The target is cell division protein ZapA from Pseudobdellovibrionaceae.

Target sequence: MSGLNDKKAYEFQIAGLPYRLKSSHDEQTVNELVQFVDQKMKQAMATTKSGSFQSAAVLAALNIAEELLLLRKRTHRELDILEERAMKLAQDLENSKVSKQGMAFEQSGRSERSPERSGS

Starting nanobody, numbered sequentially rather than by an antibody scheme: EVQLVESGGGLVQAGGSLRLFCAASGFTFRNAWVAWLRQAPGKRREWVAYISDGGNTLYADSVRDRFTISRDNAKNTVSLQMNSLKPEDTAIYFCAAVEDTDDELTNIRRDLDHWGQGTQVTVSS

In silico complex, binder last:
């Protein structure tokens, strides 16, 4: 959760148990967090029917961490793609400037880069 | 000197109603949250209803829409109105009160430090 300043108290249930949370997030954010964790806890409890509530909580935390790691991988890939597009745009702008300067001398052959980076 | 005294329990037929009371003393009631818990024979104590110091309420799924918790800060009491009672509601009912803490996350625990002696509710079919 974020820092200690401006914390408010919120009451809710997770997996049928009542909790009280002091948080600086607004109510909408807290409700989204609670709904998400509640869903993960219920899923973990269904998977570990003979296990303890603590075991279900650890499994839920591991499942959430897995989703975070997958999201980080996708975000990194998308940033690489954006960087590639930005470099291509910069090259295209530079080629336009060179073409205007060299218009009077007619350059034989035109170098154009078309290969894109292979995706995985 | 913290004291919680439950009352209002008894024997009732299925479909009937009872109203439980919890009288509190020895602490600043208006700053405390209060919970009702119950323990059926051979079962673990379970949470039933909660009311915050600000009057916000939560209910366990098994009692939602049938039970209503309320508080009267002038009388230092909490009540639990129990309607449409079922044999499965048979239990000893306990109230517990906790003053607000500095903890970031708090949950209702069966092992609360301050709770009453309990009042028996028996629902016959």
């Amino acid at each position: 959760m974020s820092g200690l300043n401006d914390k408010k108290a919120y009451e809710f249930q997770i997996a049928g148990l009542p909790y009280r949370l002091k948080s600086s997030h607004d109510e909408q954010t807290v409700n989204e967090l609670v709904q998400f964790v509640d869903q993960k806890m219920k899923q973990a409890m269904a998977t570990t029917k003979s296990g303890s509530f603590q075991s279900a909580a650890v499994l839920a935390a591991l499942n959430i961490a897995e989703e975070l790691l997958l999201l980080r991988k996708r975000t990194h890939r998308e940033l690489d793609i954006l960087e590639e597009r930005a470099m291509k745009l910069a090259q295209d702008l530079e080629n336009s400037k060179v073409s205007k300067q060299g218009m009077a001398f007619e350059q034989s052959g035109r170098s154009e880069r078309s290969p894109e980076r292979s995706g995985s | 000197e913290v004291q919680l005294v439950e009352s209002g329990g008894g024997l009732v037929q299925a479909g009937g109603s009872l109203r439980l009371f919890c009288a509190a003393s020895g602490f600043t009631f208006r700053n405390a949250w209060v919970a009702w818990l119950r323990q059926a024979p051979g079962k673990r104590r379970e949470w039933v209803a909660y009311i915050s110091d600000g009057g916000n309420t939560l209910y366990a799924d098994s009692v939602r829409d049938r039970f209503t918790i309320s508080r009267d800060n002038a009388k230092n009491t909490v009540s639990l109105q129990m309607n449409s009672l079922k044999p499965e509601d048979t239990a000893i009912y306990f109230c517990a009160a906790v003053e607000d803490t500095d903890d970031e996350l708090t949950n209702i625990r069966r092992d609360l430090d301050h709770w009453g002696q309990g009042t028996q509710v028996t629902v016959s079919s």

All structures and binding outcomes described here are computed, not measured.

## Trial 1: position 33

The binder mutation p.Trp33Asp, in CDR1, leaves predicted binding essentially unchanged. Tryptophan rests against target Arg20, whereas aspartate forms a salt bridge with it, and the backbone hydrogen bond from binder Tyr59 to target Gln13 disappears. Gains and losses may cancel, and the starting design remains the template.

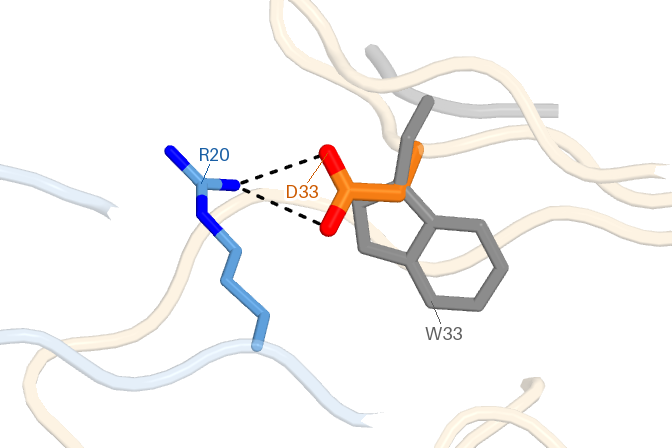
Close-up of p.Trp33Asp with target Arg20, showing the old side chain in gray, the new one in orange and the target in blue. Each close-up shows one of several predicted models, with close polar atoms joined by dashes; the description keeps to bonds found in a majority of the models.

## Trial 2: position 100

With p.Asp100Trp in CDR3, predicted affinity falls sharply. The aspartate forms salt bridges with target Arg20 and Lys22, and the variant cannot be placed reliably on the target. A bulky, neutral ring probably suits this basic pair poorly.

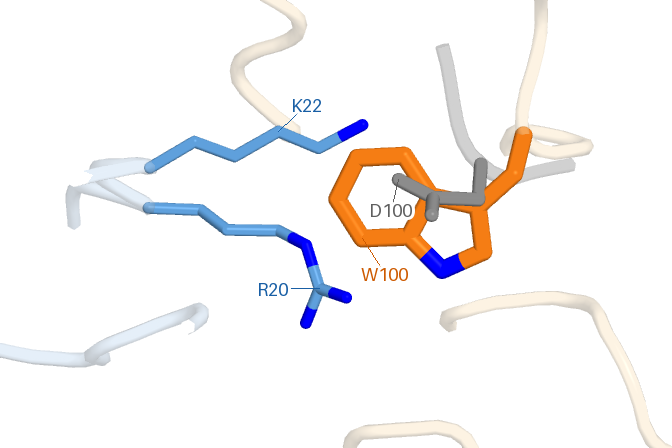
The p.Asp100Trp variant superimposed on the template's pose, with target Arg20 and Lys22.

## Trial 3: position 107

The CDR3 mutation p.Asn107Phe underperforms in silico. Asparagine lies against target Tyr19. Although phenylalanine could in principle stack there, no dependable binding mode emerges, perhaps because the site prefers a smaller, polar residue.

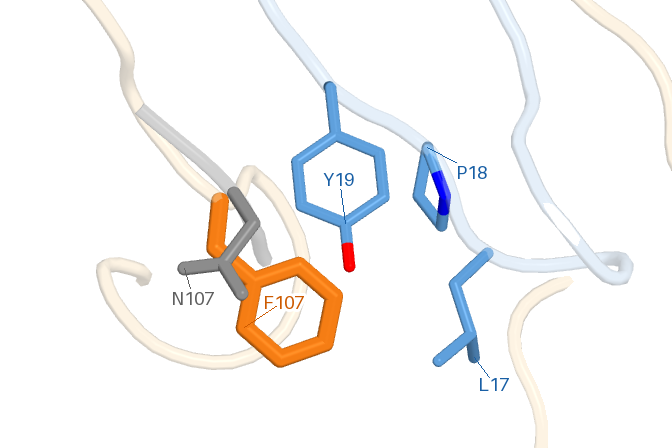
Binder p.Asn107Phe beside target Leu17, Pro18 and Tyr19.

## Trial 4: position 102

In CDR3, p.Asp102Glu comes out about level with the template and is not retained. Both acids only graze target Lys22, so the extra methylene appears to add little.

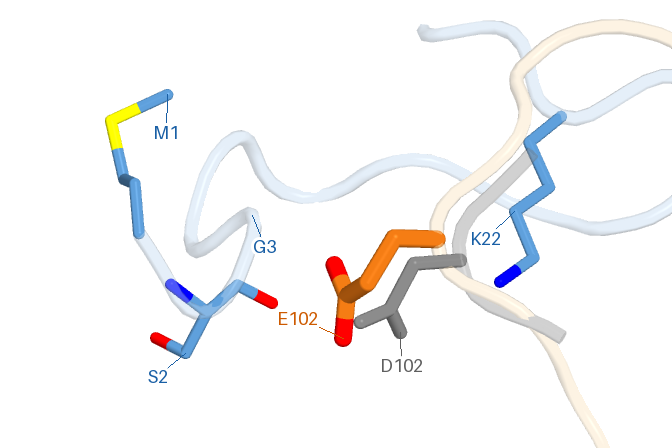
Binder p.Asp102Glu with target Met1, Ser2, Gly3 and Lys22.

## Trial 5: position 105

After p.Leu105Thr in CDR3, predicted binding is greatly reduced. Leucine nestles against target Tyr19 and Leu21, while the variant's placement is uncertain. The shorter, more polar threonine likely cannot cover this hydrophobic patch.

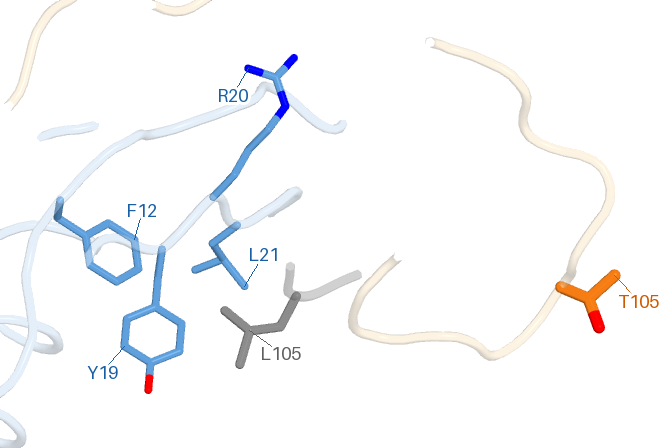
The p.Leu105Thr variant overlaid on the template's pose, with target Phe12, Tyr19, Arg20 and Leu21.

## Trial 6: position 56

Introducing p.Asn56Asp into CDR2 hardly shifts predicted affinity, and the template stands. A hydrogen bond to target Glu11 gives way to two neighboring negative charges, and binder Leu58 also loses contact with Glu11. These seemingly unfavorable changes do not explain the neutral result.

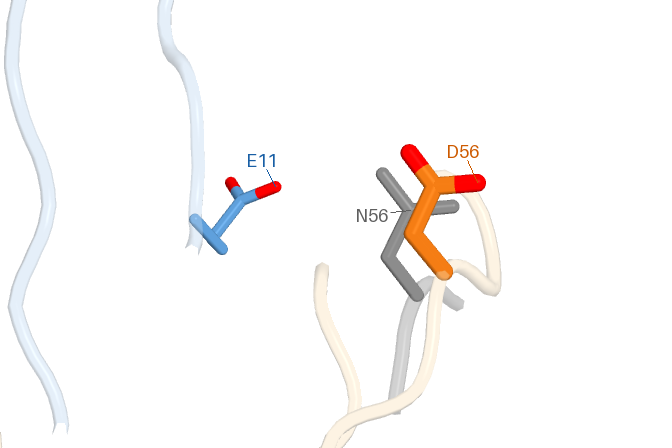
Binder p.Asn56Asp next to target Glu11.

## Trial 7: positions 53, 100 and 104

Together, p.Asp53Asn in CDR2 and p.Asp100Asn and p.Glu104Asp in CDR3 come out far behind in the prediction. In the template, salt bridges link binder Asp53 to target Arg20, Asp100 to target Arg20 and Lys22, and Glu104 to target Lys7. The variant yields no trustworthy complex. Neutralizing two acids and shortening another plausibly erodes charge complementarity, though the effects cannot be separated.

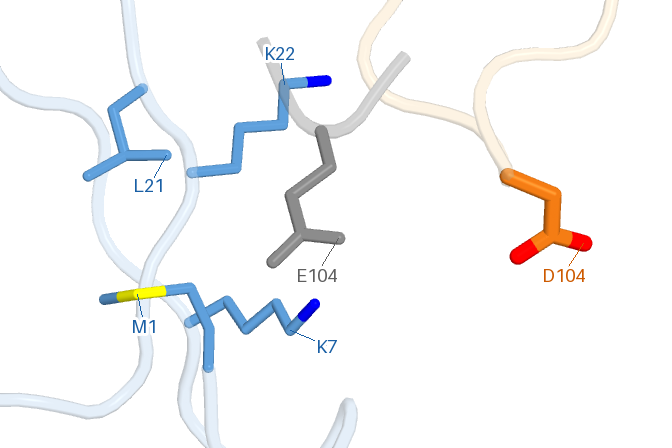
Binder p.Glu104Asp, superimposed on the template's pose, with target Lys7, Leu21 and Lys22.

## Trial 8: positions 33, 98 and 110

Combining p.Trp33Tyr in CDR1 with p.Val98Lys and p.Arg110Gly in CDR3 improves predicted binding. Tyrosine keeps an aromatic ring against target Arg20, and binder positions 98 and 110 make no persistent target contact before or after. The contacts neither explain the gain nor single out a mutation. All three enter the template.

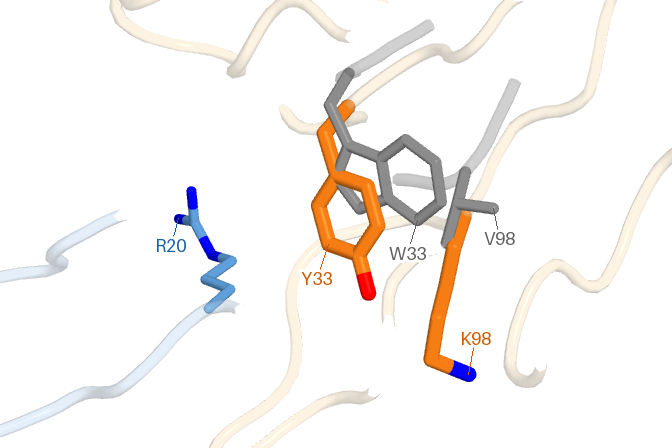
Binder p.Trp33Tyr and p.Val98Lys with target Arg20.

## Trial 9: position 101

With p.Thr101Ser in CDR3, predicted binding is about the same, and the template keeps threonine. Either residue hydrogen-bonds to target Lys22 through its backbone, which may be why the methyl group matters little.

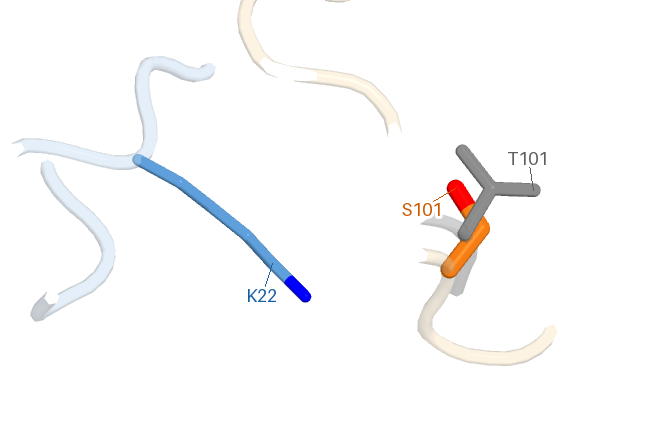
Binder p.Thr101Ser alongside target Lys22.

## Trial 10: position 58

The CDR2 mutation p.Leu58Gln lowers predicted affinity. Leucine sits against target Glu11, Phe12 and Pro18. Glutamine still meets the first two and adds hydrogen bonds to target Gln13 and the Glu11 backbone, but gives up Pro18. Target Arg20 also loses its hydrogen bond with binder Tyr50 and its contact with binder Ile108. The new polar bonds apparently do not repay these losses.

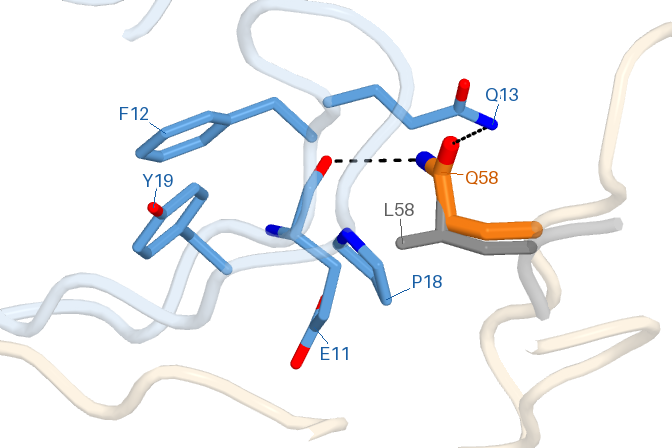
Binder p.Leu58Gln among target Glu11, Phe12, Gln13 and Pro18.

## Trial 11: positions 58, 103 and 105

A variant carrying p.Leu58Ile in CDR2 with p.Asp103Leu and p.Leu105Phe in CDR3 underperforms heavily in silico. Its position on the target is unresolved. Binder Asp103 only skims target Lys22, whereas both original leucines supply nonpolar contacts. Reshaping those two side chains may spoil the fit, but no mutation is tested alone.

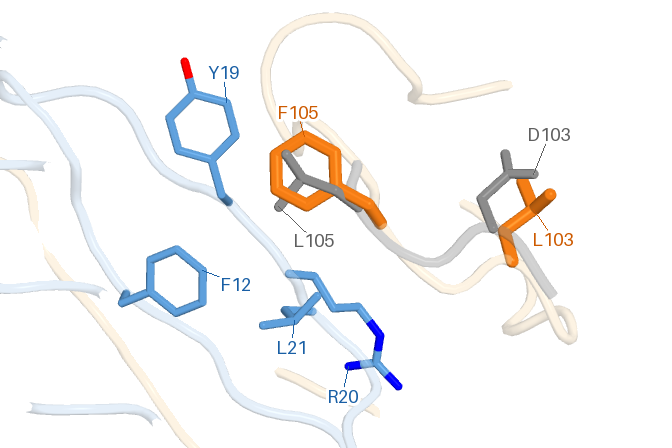
Binder p.Leu105Phe and p.Asp103Leu with target Phe12, Tyr19, Arg20 and Leu21.

## Trial 12: positions 58, 104 and 105

When p.Leu58Tyr in CDR2 accompanies p.Glu104Phe and p.Leu105Trp in CDR3, predicted affinity falls steeply. Large aromatics replace both interface leucines and a glutamate whose backbone pairs with that of target Lys22. Crowding is a possible cause, although there is no reliable model of the complex to confirm it.

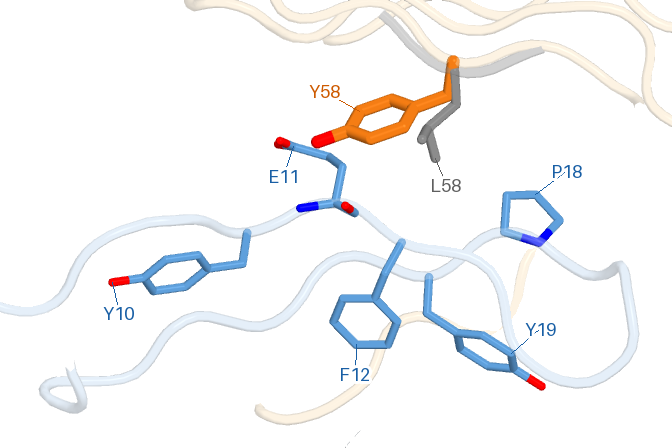
Binder p.Leu58Tyr, overlaid on the template's pose, with target Glu11, Phe12, Pro18 and Tyr19.

## Trial 13: positions 101, 106 and 108

The CDR3 set p.Thr101Tyr, p.Thr106Met and p.Ile108Lys finishes far behind in the prediction. The original residues form backbone hydrogen bonds with target Lys22, Arg20 and Pro18, respectively, and the isoleucine also lies across target Pro18, Tyr19 and Arg20. No convincing arrangement is found for the variant. Added bulk and a positive charge near Arg20 could disturb the loop's pairing with this strand.

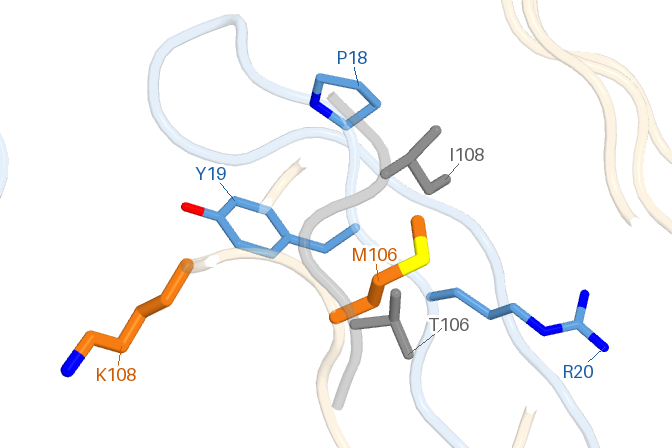
Binder p.Ile108Lys and p.Thr106Met, placed on the template's pose, with target Pro18, Tyr19 and Arg20.

## Trial 14: position 113

The CDR3 mutation p.Asp113Ala outperforms the template in silico and is carried forward. Neither residue touches the target consistently, so the contacts offer no explanation. An indirect effect on loop shape or charge is possible.

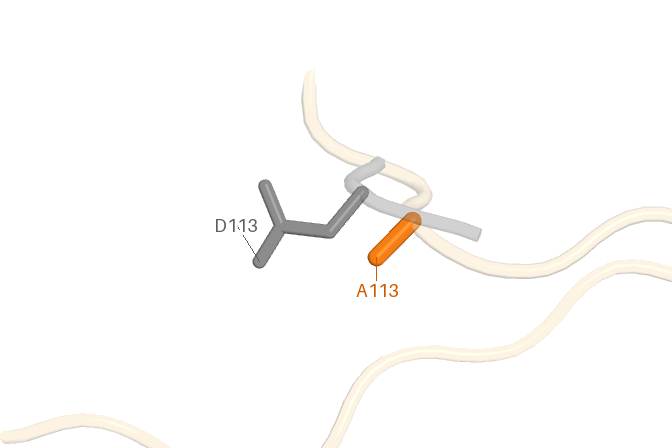
Binder p.Asp113Ala, with no target residue near enough to draw.

## Trial 15: positions 59, 100 and 101

With p.Tyr59His in CDR2 plus p.Asp100Asn and p.Thr101Ile in CDR3, predicted binding is reduced. Histidine preserves the backbone hydrogen bond to target Gln13. However, asparagine forfeits the salt bridges to target Arg20 and Lys22, and isoleucine loses the backbone bond to Lys22. Binder Tyr33 and Tyr50 also lose their interactions with Arg20. A new salt bridge from binder Asp102 to Lys22 seems insufficient to compensate.

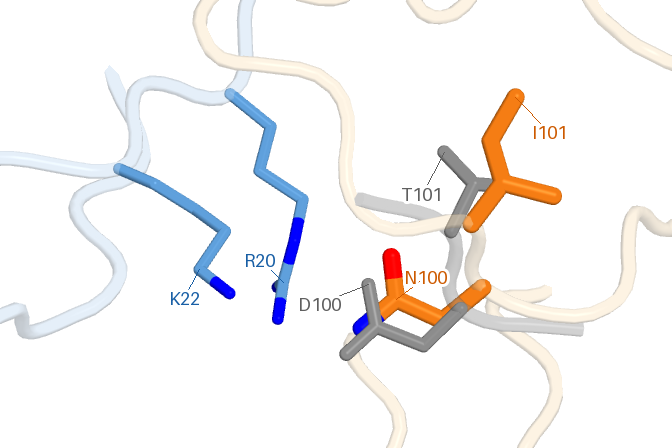
Binder p.Asp100Asn and p.Thr101Ile with target Arg20 and Lys22.

## Trial 16: positions 50, 53 and 106

The combination of p.Tyr50Arg and p.Asp53Gln in CDR2 with p.Thr106Met in CDR3 comes out behind in the prediction. Arginine trades tyrosine's hydrogen bonds to target Glu11 and Arg20 for a salt bridge to Glu11. Glutamine loses the salt bridge to target Arg20, while methionine maintains backbone pairing with it. Binder Ser52, Thr101 and Asp103 gain hydrogen bonds, but framework Trp47 loses its hold on target Gln13, Gly16 and Pro18, suggesting a less favorable seating.

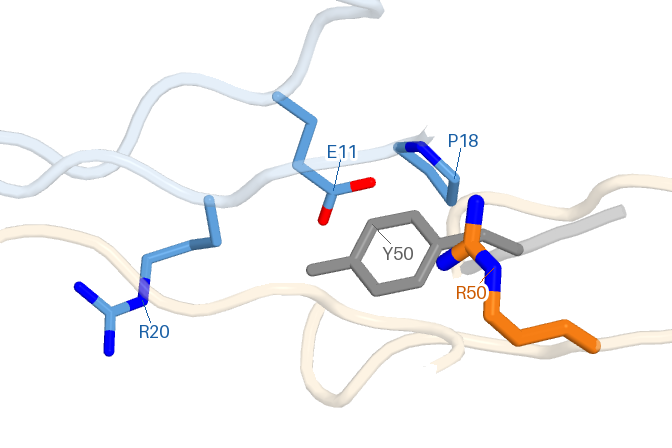
Binder p.Tyr50Arg with target Glu11, Pro18 and Arg20.

## Trial 17: positions 33, 52 and 109

Introducing p.Tyr33Thr in CDR1, p.Ser52Asn in CDR2 and p.Arg109Lys in CDR3 sharply reduces predicted binding. Threonine hydrogen-bonds to target Arg20 in place of the aromatic contact, asparagine gains a hydrogen bond to target Glu11, and lysine remains peripheral. Meanwhile, binder Tyr50 loses its hydrogen bond to target Arg20, and binder Asp100 its salt bridge to target Lys22. Ring loss alone is a doubtful explanation, since aspartate at position 33 is tolerated in trial 1.

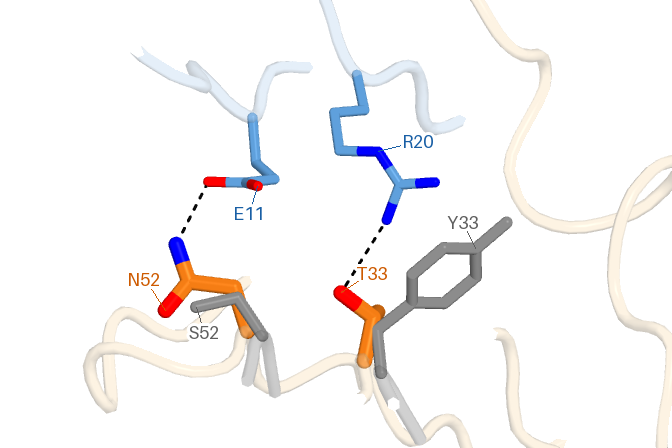
Binder p.Ser52Asn and p.Tyr33Thr with target Glu11 and Arg20.

## Trial 18: positions 101, 107 and 109

With p.Thr101Gly, p.Asn107Asp and p.Arg109Ser in CDR3, predicted affinity rises, and all three join the template. Glycine keeps the backbone bond to target Lys22, and aspartate stays against target Tyr19. Serine settles onto target Pro18, which arginine only brushes. A closer fit or a more negative loop beside the basic strand may help, but neither effect is isolated.

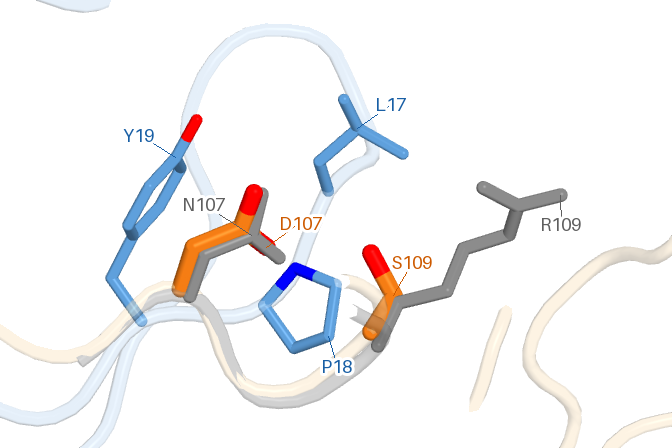
Binder p.Asn107Asp and p.Arg109Ser with target Leu17, Pro18 and Tyr19.

## Final design and target preferences

The best design carries p.Trp33Tyr, p.Val98Lys, p.Thr101Gly, p.Asn107Asp, p.Arg109Ser, p.Arg110Gly and p.Asp113Ala. It far outperforms the starting nanobody in silico, and its interface is predicted with moderate confidence.

Final sequence: EVQLVESGGGLVQAGGSLRLFCAASGFTFRNAYVAWLRQAPGKRREWVAYISDGGNTLYADSVRDRFTISRDNAKNTVSLQMNSLKPEDTAIYFCAAKEDGDDELTDISGDLAHWGQGTQVTVSS

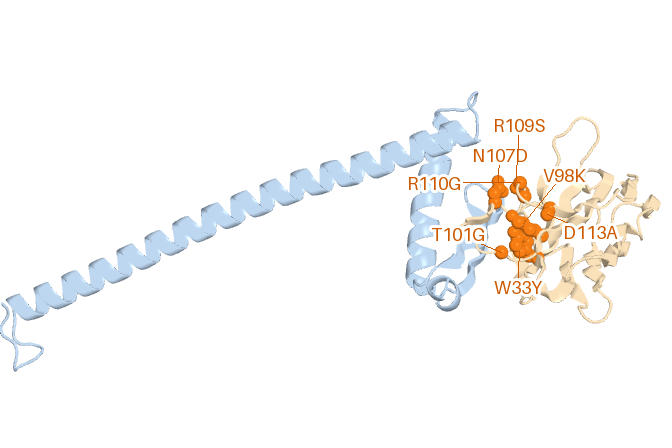
The final complex, with the target in pale blue, the binder in pale orange and side chains that differ from the start as orange spheres.

The predictions favor a CDR3 that runs along a target strand, with the backbones of binder Glu104, Thr106 and Ile108 paired to target Lys22, Arg20 and Pro18. They favor acids at binder positions 53 and 100 facing the basic Arg20–Lys22 patch, with binder Tyr50 linking target Glu11 and Arg20. Nonpolar contact comes from binder Trp47, Leu58 and Ile108 around target Pro18, and from binder Leu105 against target Tyr19 and Leu21. Small residues suit binder position 101, asparagine or aspartate suits 107, and position 33 accepts an aromatic ring or aspartate.

The predictions disfavor removing the charge of binder Asp100, making either interface leucine polar, or placing phenylalanine at 107. Combinations that add bulk along the paired strand also fare poorly, as do those that gain hydrogen bonds at the cost of established contacts around target Arg20.